Side-chain replacements in a minibinder against a putative cAMP-binding protein from Leptospira

The starting design was a helical minibinder of 67 residues, modelled with its third and fourth helices lying against a putative cAMP-binding protein from Leptospira. All structures and binding outcomes here were computed, and none was measured in an experiment.

Target sequence: MNVEHLRKYITEVRIDHFAQGTKVFSEGEDCNGKMYFVFSGLLQVYKRKATGEDQYVRDIKPGEFFGEMALVFPSPRAATIVAASEDTKVGTITKDIFLGMGKESPGFLSVILHSIINRLTAVEDTISEKQKELHILINGIHEKSSEGSNTESVTVSEENTQDSLPQEPVDETNKIEPSSKDATSEVQK

Starting binder sequence: GKMDEVRKLVKEFAKNKDVEAFEKAAKLLKDDKENFYKLADELFDSLNIKEQKAALGVIFKVMYDLN

On binder helix 3, Tyr37, Ala40 and Asp41 gathered around target Val3, with Asp41 hydrogen bonding to the backbone of target Asn2 and Val3. Binder Phe44, Ile49, Lys53 and Leu56 surrounded target Val111. Further along helix 4, Phe60 lay against target Ile10, Phe37, Phe65 and Met101, and Tyr64 against target Ile15 and Phe39. Each mutant was compared with the parent, meaning the best design up to that point.

The first mutant, M63L/Y64K, was predicted to strengthen binding. Both positions lie on helix 4. Binder Met63 had touched target Val3 and Ile10, and the branched leucine added target Leu6 and Arg7. Lys64 kept the tyrosine's contacts with target Ile15 and Phe39, reached Ile10, and hydrogen bonded to the backbone of Thr11 and Val13. Lysine suits such a spot because its carbon chain can cover nonpolar groups while its amine meets carbonyls. This comparison alone could not apportion the gain. The mutant became the parent.

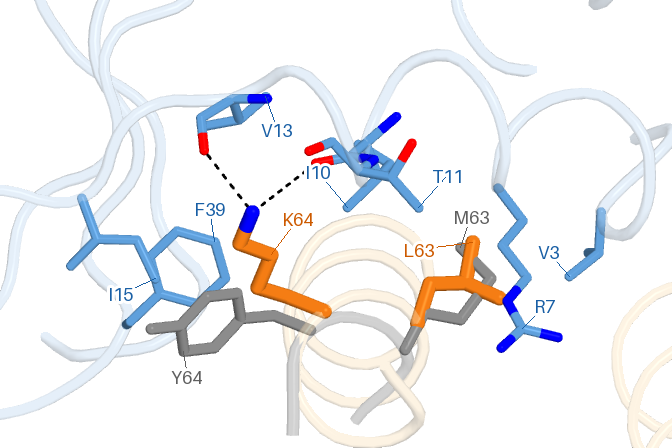
M63L/Y64K near target Val3, Arg7, Ile10, Ile15 and Phe39, with old side chains in gray, new ones in orange and target residues in blue. Here and below, any dashes link polar atoms that lie close in one sampled model; the text follows the consensus of the predictions, so the two can differ.

G57K, also on helix 4, was expected to reduce affinity. The glycine had only grazed target Phe37, Gly63 and Phe65. Lysine rested against target Phe37, Pro62 and Gly63, but binder Phe60 lost contact with target Met101. A long charged side chain here may have disturbed the seating of the helix. The parent was kept.

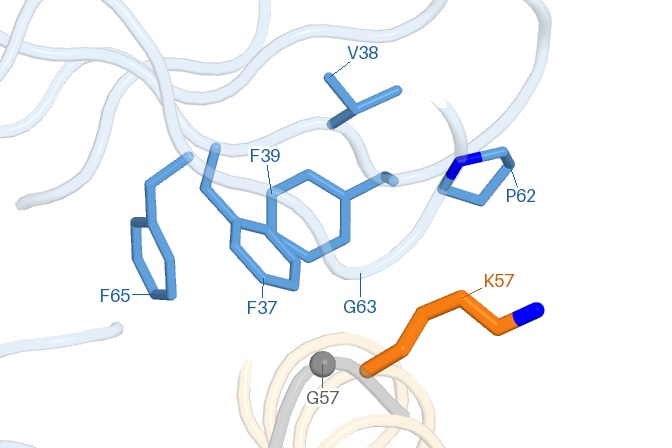
G57K with target Phe37, Pro62, Gly63 and Phe65.

For Y37H/L63E, predicted affinity was lower. On helix 3, histidine preserved the tyrosine's contacts with target Val3 and Glu4. Binder Glu63 formed a salt bridge with target Arg7 but gave up the leucine's contacts with target Val3 and Leu6. The ion pair probably did not repay the lost nonpolar packing, although the histidine may have contributed too. Neither replacement was retained.

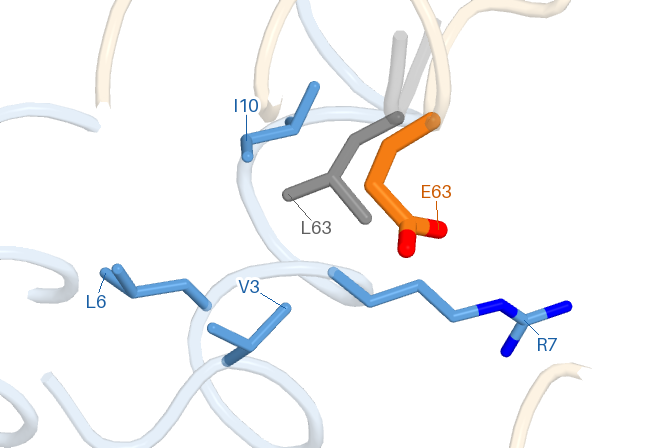
L63E with target Val3, Leu6, Arg7 and Ile10.

K33W/I59Q was predicted to be severely damaging, and no reliable binding pose emerged. In the parent, Lys33 on helix 3 sat against the like-charged target Arg7, and Ile59 on helix 4 touched target Val3. Tryptophan removed a repulsion but added bulk, while glutamine put a polar amide at a hydrophobic contact. Either could have been responsible, and both were dropped.

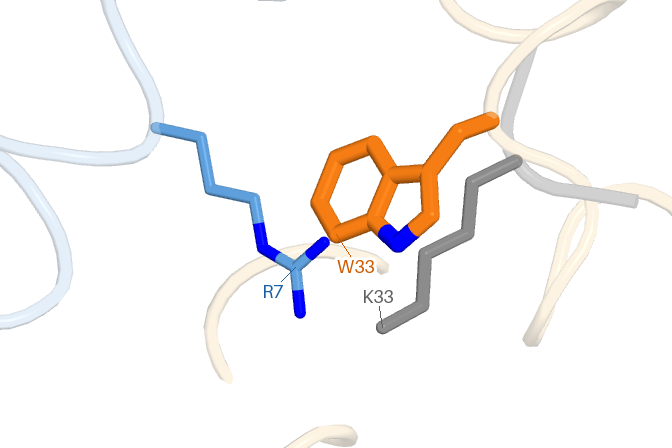
K33W beside target Arg7, with the mutant laid onto the parent's pose.

K64Y, which restored the starting residue, left predicted affinity about the same. Tyrosine covered target Ile10, Ile15 and Phe39 as lysine had, without the hydrogen bonds to the target backbone. Those bonds therefore seemed dispensable, and the first mutant's gain was probably due mainly to Leu63. The parent kept Lys64.

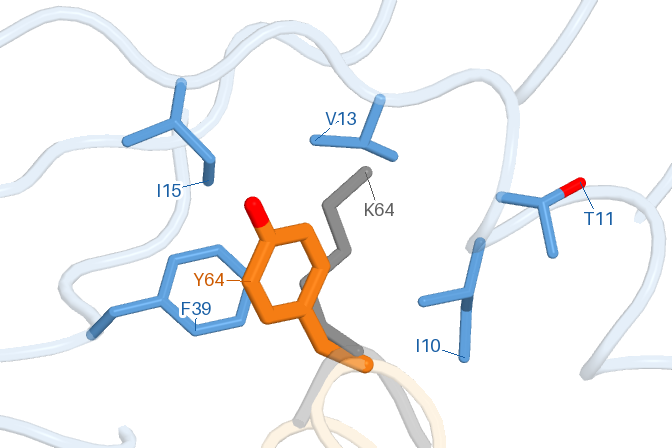
K64Y with target Ile10, Thr11, Val13, Ile15 and Phe39.

D41Y was expected to reduce affinity sharply. Binder Asp41 had hydrogen bonded to the backbone of target Asn2 and Val3, and with tyrosine the complex could not be modelled with confidence. A short carboxylate is well suited to accepting bonds from exposed amides at the start of a target helix, an arrangement that a large ring presumably could not reproduce. Asp41 stayed.

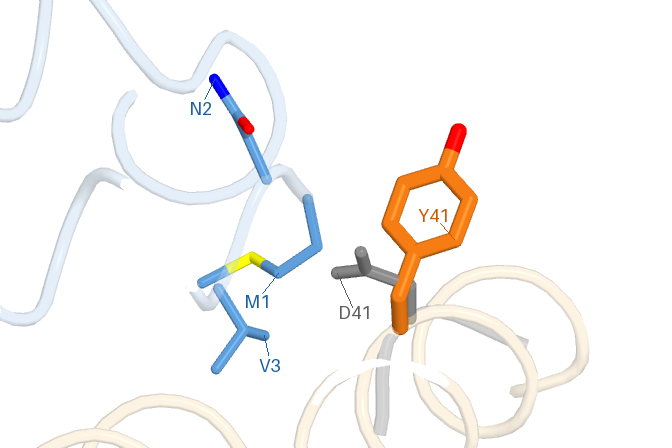
D41Y near target Met1, Asn2 and Val3, with the mutant superimposed on the parent's pose.

With K61A, predicted affinity was much higher. On helix 4, the lysine had lain against target Phe37 and Phe39, whereas alanine touched only Phe37. New contacts appeared on the binder's first two helices and the loop between them: Phe13 met target Gly63, Lys17 met target Glu64, and Val19 met target Lys61. Binder Lys33 also no longer sat close to target Arg7. Removing a charge from beside the aromatic rings may have let the binder settle more fully onto the target. This mutant became the parent.

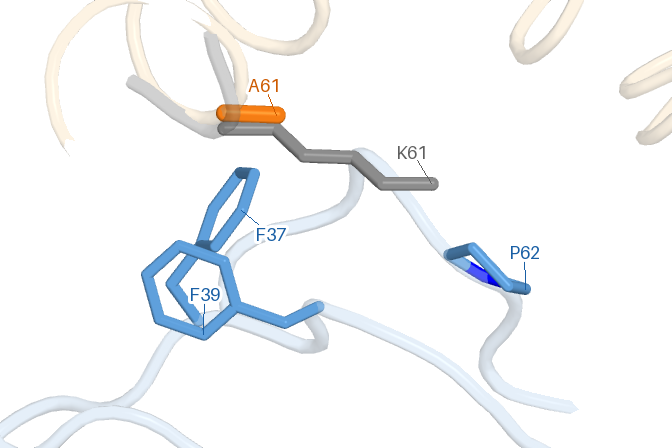
K61A with target Phe37, Phe39 and Pro62.

F22G/F60Y was predicted to weaken binding greatly and gave no dependable pose. Phe22 on helix 2 had covered target Pro62 and Gly63, while binder Phe60 filled a pocket lined by target Ile10, Phe37, Phe39, Phe65, Ile93 and Met101. Glycine removed a ring and tends to destabilize helices, and tyrosine brought a hydroxyl to a hydrophobic site. The two effects could not be separated, and both phenylalanines were kept.

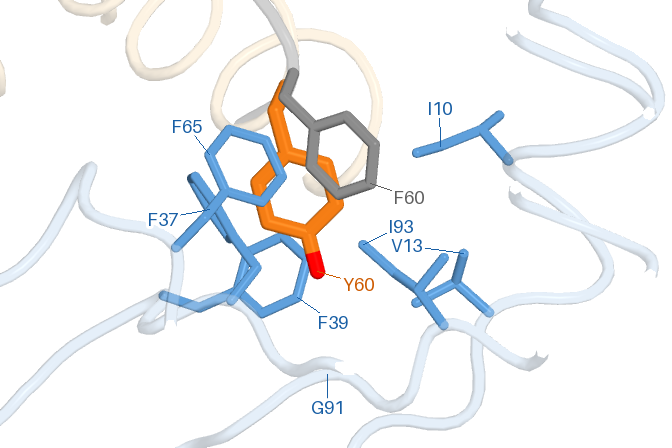
F60Y among target Ile10, Phe37, Phe39, Phe65 and Ile93, with the mutant placed in the parent's pose.

D41R/L63Y was far inferior by the score, again without a credible complex. Arginine could not accept the hydrogen bonds that binder Asp41 took from the target backbone. Tyrosine may also have been too large for the leucine's place among target Val3, Leu6, Arg7 and Ile10. The result agreed with D41Y but did not establish which replacement did the harm. The mutant was set aside.

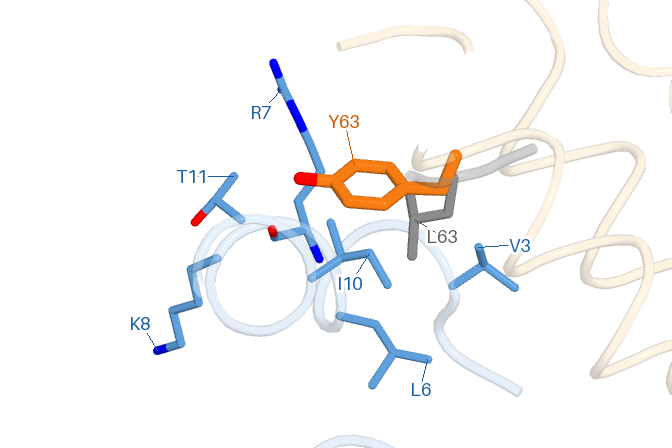
L63Y near target Val3, Leu6, Arg7 and Ile10, with the mutant overlaid on the parent's pose.

K17R, in the loop after helix 1, was expected to enhance affinity. The lysine had formed a salt bridge with target Glu64. Arginine kept it, added a hydrogen bond to the backbone of target Asp59, and lay against target Lys61 despite their like charges. Its broad guanidinium group can serve several acceptors at once, which probably outweighed the repulsion. The replacement was carried forward.

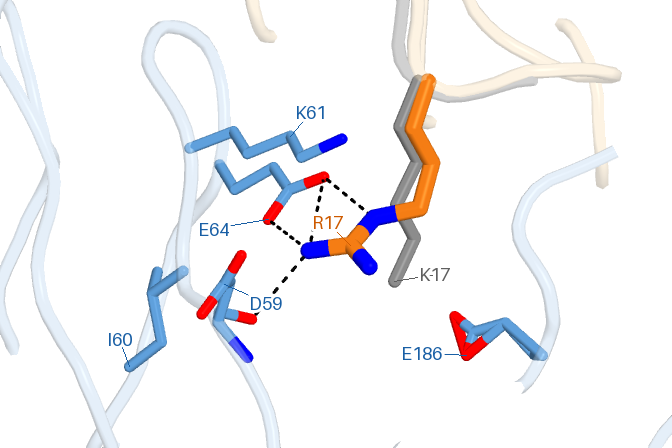
K17R with target Asp59, Ile60, Lys61 and Glu64.

R17N was predicted to weaken binding. The short, neutral asparagine only brushed target Lys61 and Glu64, losing both the salt bridge and the bond to the target Asp59 backbone. Together with K17R, this suggested that the position needed reach and positive charge. The parent retained Arg17.

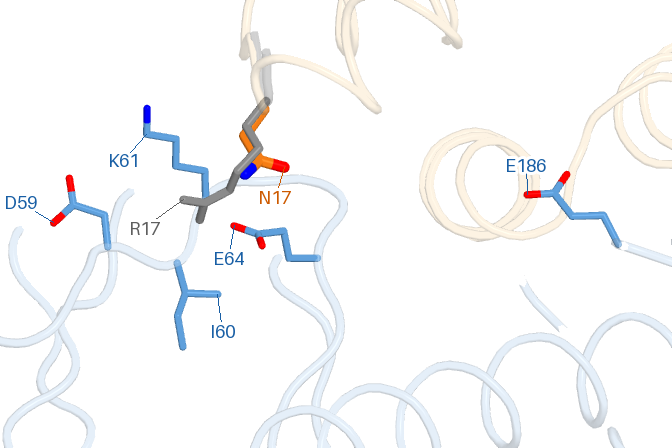
R17N with target Asp59, Ile60, Lys61 and Glu64.

For N16R/F22M, predicted affinity fell steeply, and the mutant had no trustworthy pose. Asn16 on helix 1 had made no lasting contact with the target, whereas binder Phe22 had rested on target Pro62 and Gly63. Flexible methionine may have been a poor substitute for a flat ring there. Phe22 had now been replaced in two poorly scoring mutants, but never alone, so its importance remained an inference. The parent was unchanged.

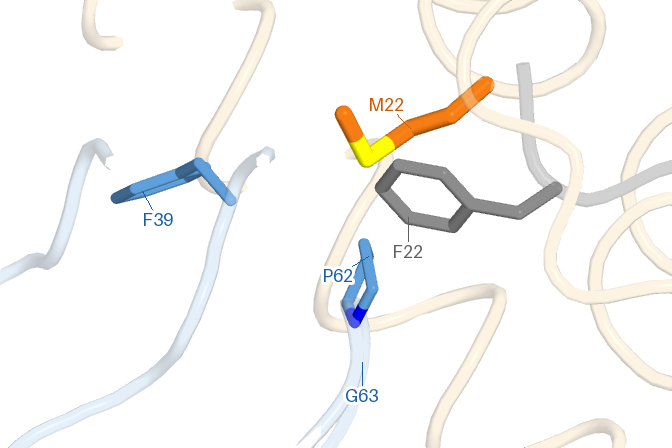
F22M with target Phe39, Pro62 and Gly63.

A40F, on helix 3, was predicted to be highly damaging. Alanine had fitted against target Val3, yet the larger phenylalanine hardly reached it. Binder Asp41 lost its bond to the target Asn2 backbone, and binder Tyr37 its packing against target Arg7. Some contacts formed elsewhere, including binder Phe22 with target Phe37. The ring apparently did not fit and shifted the interface, so Ala40 was kept.

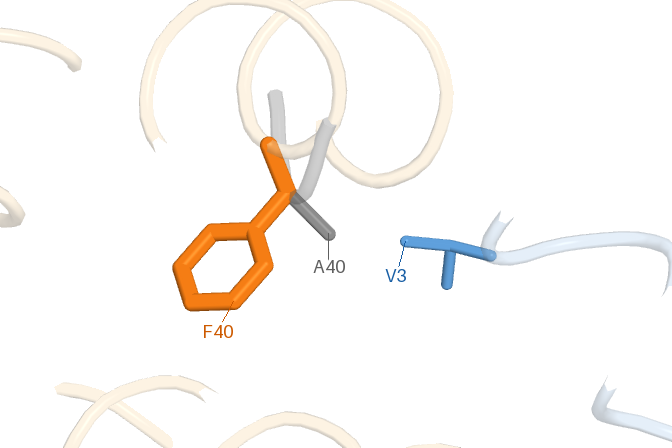
A40F beside target Val3.

A61Y was predicted to be tolerated, with essentially no change in affinity. Tyrosine kept the alanine's contact with target Phe37 and added target Phe39. Since a large neutral residue did as well as a small one, the earlier drawback of lysine here was more likely its charge than its size. Alanine remained in the parent.

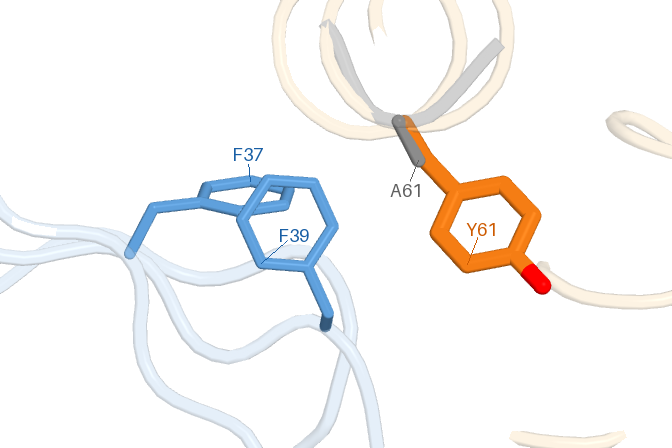
A61Y with target Phe37 and Phe39.

R17N/D45R was expected to reduce affinity drastically, and no convincing pose was found. It removed the arginine that engaged target Asp59 and Glu64, and reversed the charge of Asp45 on helix 3, which had only skimmed target Met1. R17N alone had been less harmful, so D45R probably added to the damage, although that faint contact did not explain why. Neither was adopted.

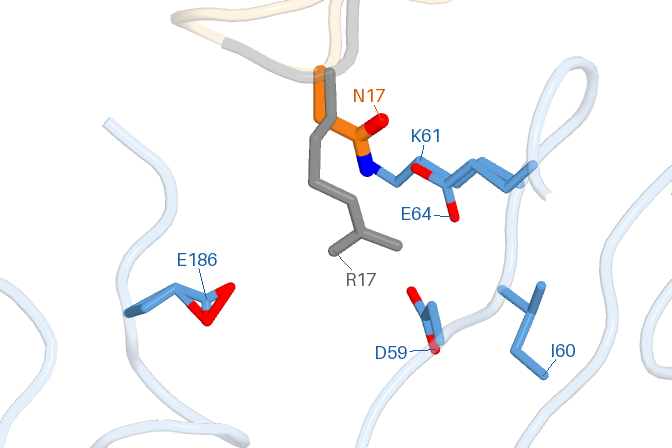
R17N near target Asp59, Lys61 and Glu64, with the mutant set onto the parent's pose.

I49P made no appreciable difference to predicted binding. Isoleucine had touched target Val111 and His114, and proline kept only His114. The position lies at the start of helix 4, where proline is usually accommodated, and other binder residues may have covered target Val111 well enough. Ile49 was kept.

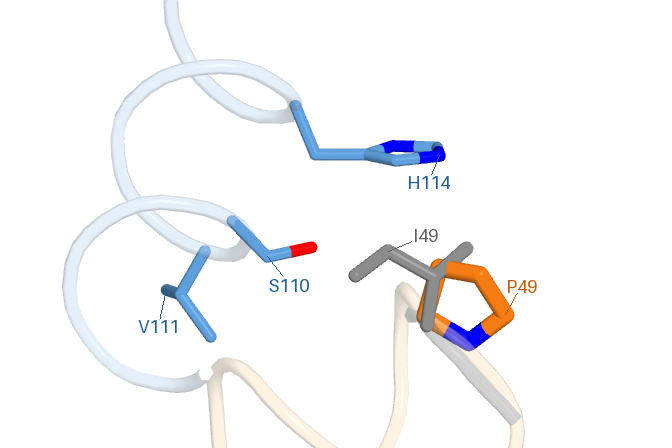
I49P with target Ser110, Val111 and His114.

K64M/N67L was inferior by the score. Methionine touched target Ile10, Val13 and Phe39, but lost Ile15 and the lysine's hydrogen bonds to the target backbone. At the binder's C-terminus, Asn67 had hydrogen bonded to target Arg7 and touched Ile10, while leucine made only glancing contact with target Arg7 and Thr11. Given the neutral K64Y result, losing the target Ile15 contact or the asparagine's interactions seemed likelier causes than losing the backbone bonds. The mutant was not retained.

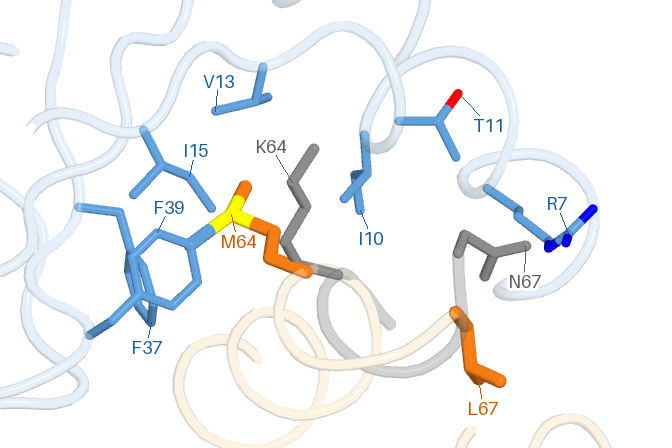
K64M/N67L with target Arg7, Ile10, Thr11, Val13, Ile15 and Phe39.

The best design overall was K17R/K61A/M63L/Y64K. It had a confidently modelled interface and a much higher predicted affinity than the starting design.

Final binder sequence: GKMDEVRKLVKEFAKNRDVEAFEKAAKLLKDDKENFYKLADELFDSLNIKEQKAALGVIFAVLKDLN

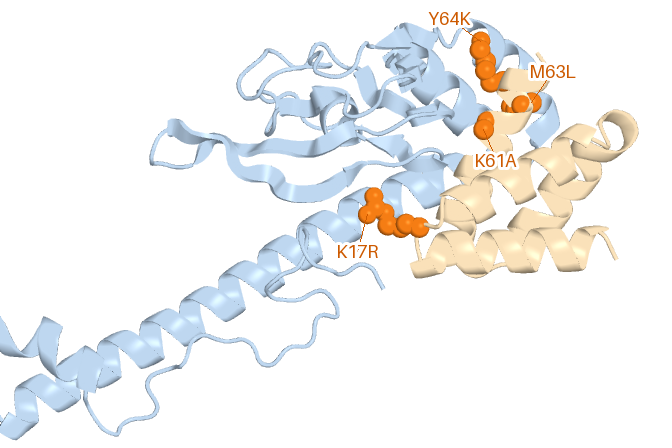
The final complex, with the target in pale blue, the binder in pale orange and the side chains that differ from the start as orange spheres.

Taken together, the predictions favored a hydrophobic center on binder helix 4, with Phe60 in the pocket around target Phe37 and Phe65, Leu63 along the target's first helix, and Phe44 and Leu56 against target Val111. They favored a small residue at binder position 40, Asp41 to meet the target's N-terminal backbone, and Arg17 to reach target Asp59 and Glu64. Binder position 61 did best uncharged, as either alanine or tyrosine, while position 64 accepted lysine or tyrosine and position 49 isoleucine or proline. The replacements to avoid were bulky rings at 40 or 41, lysine at 57 or 61, and a short neutral side chain at 17. On the weaker evidence of double mutants, the predictions also favored keeping binder Phe22, Asp45 and Asn67, and keeping polar groups out of positions 59, 60 and 63.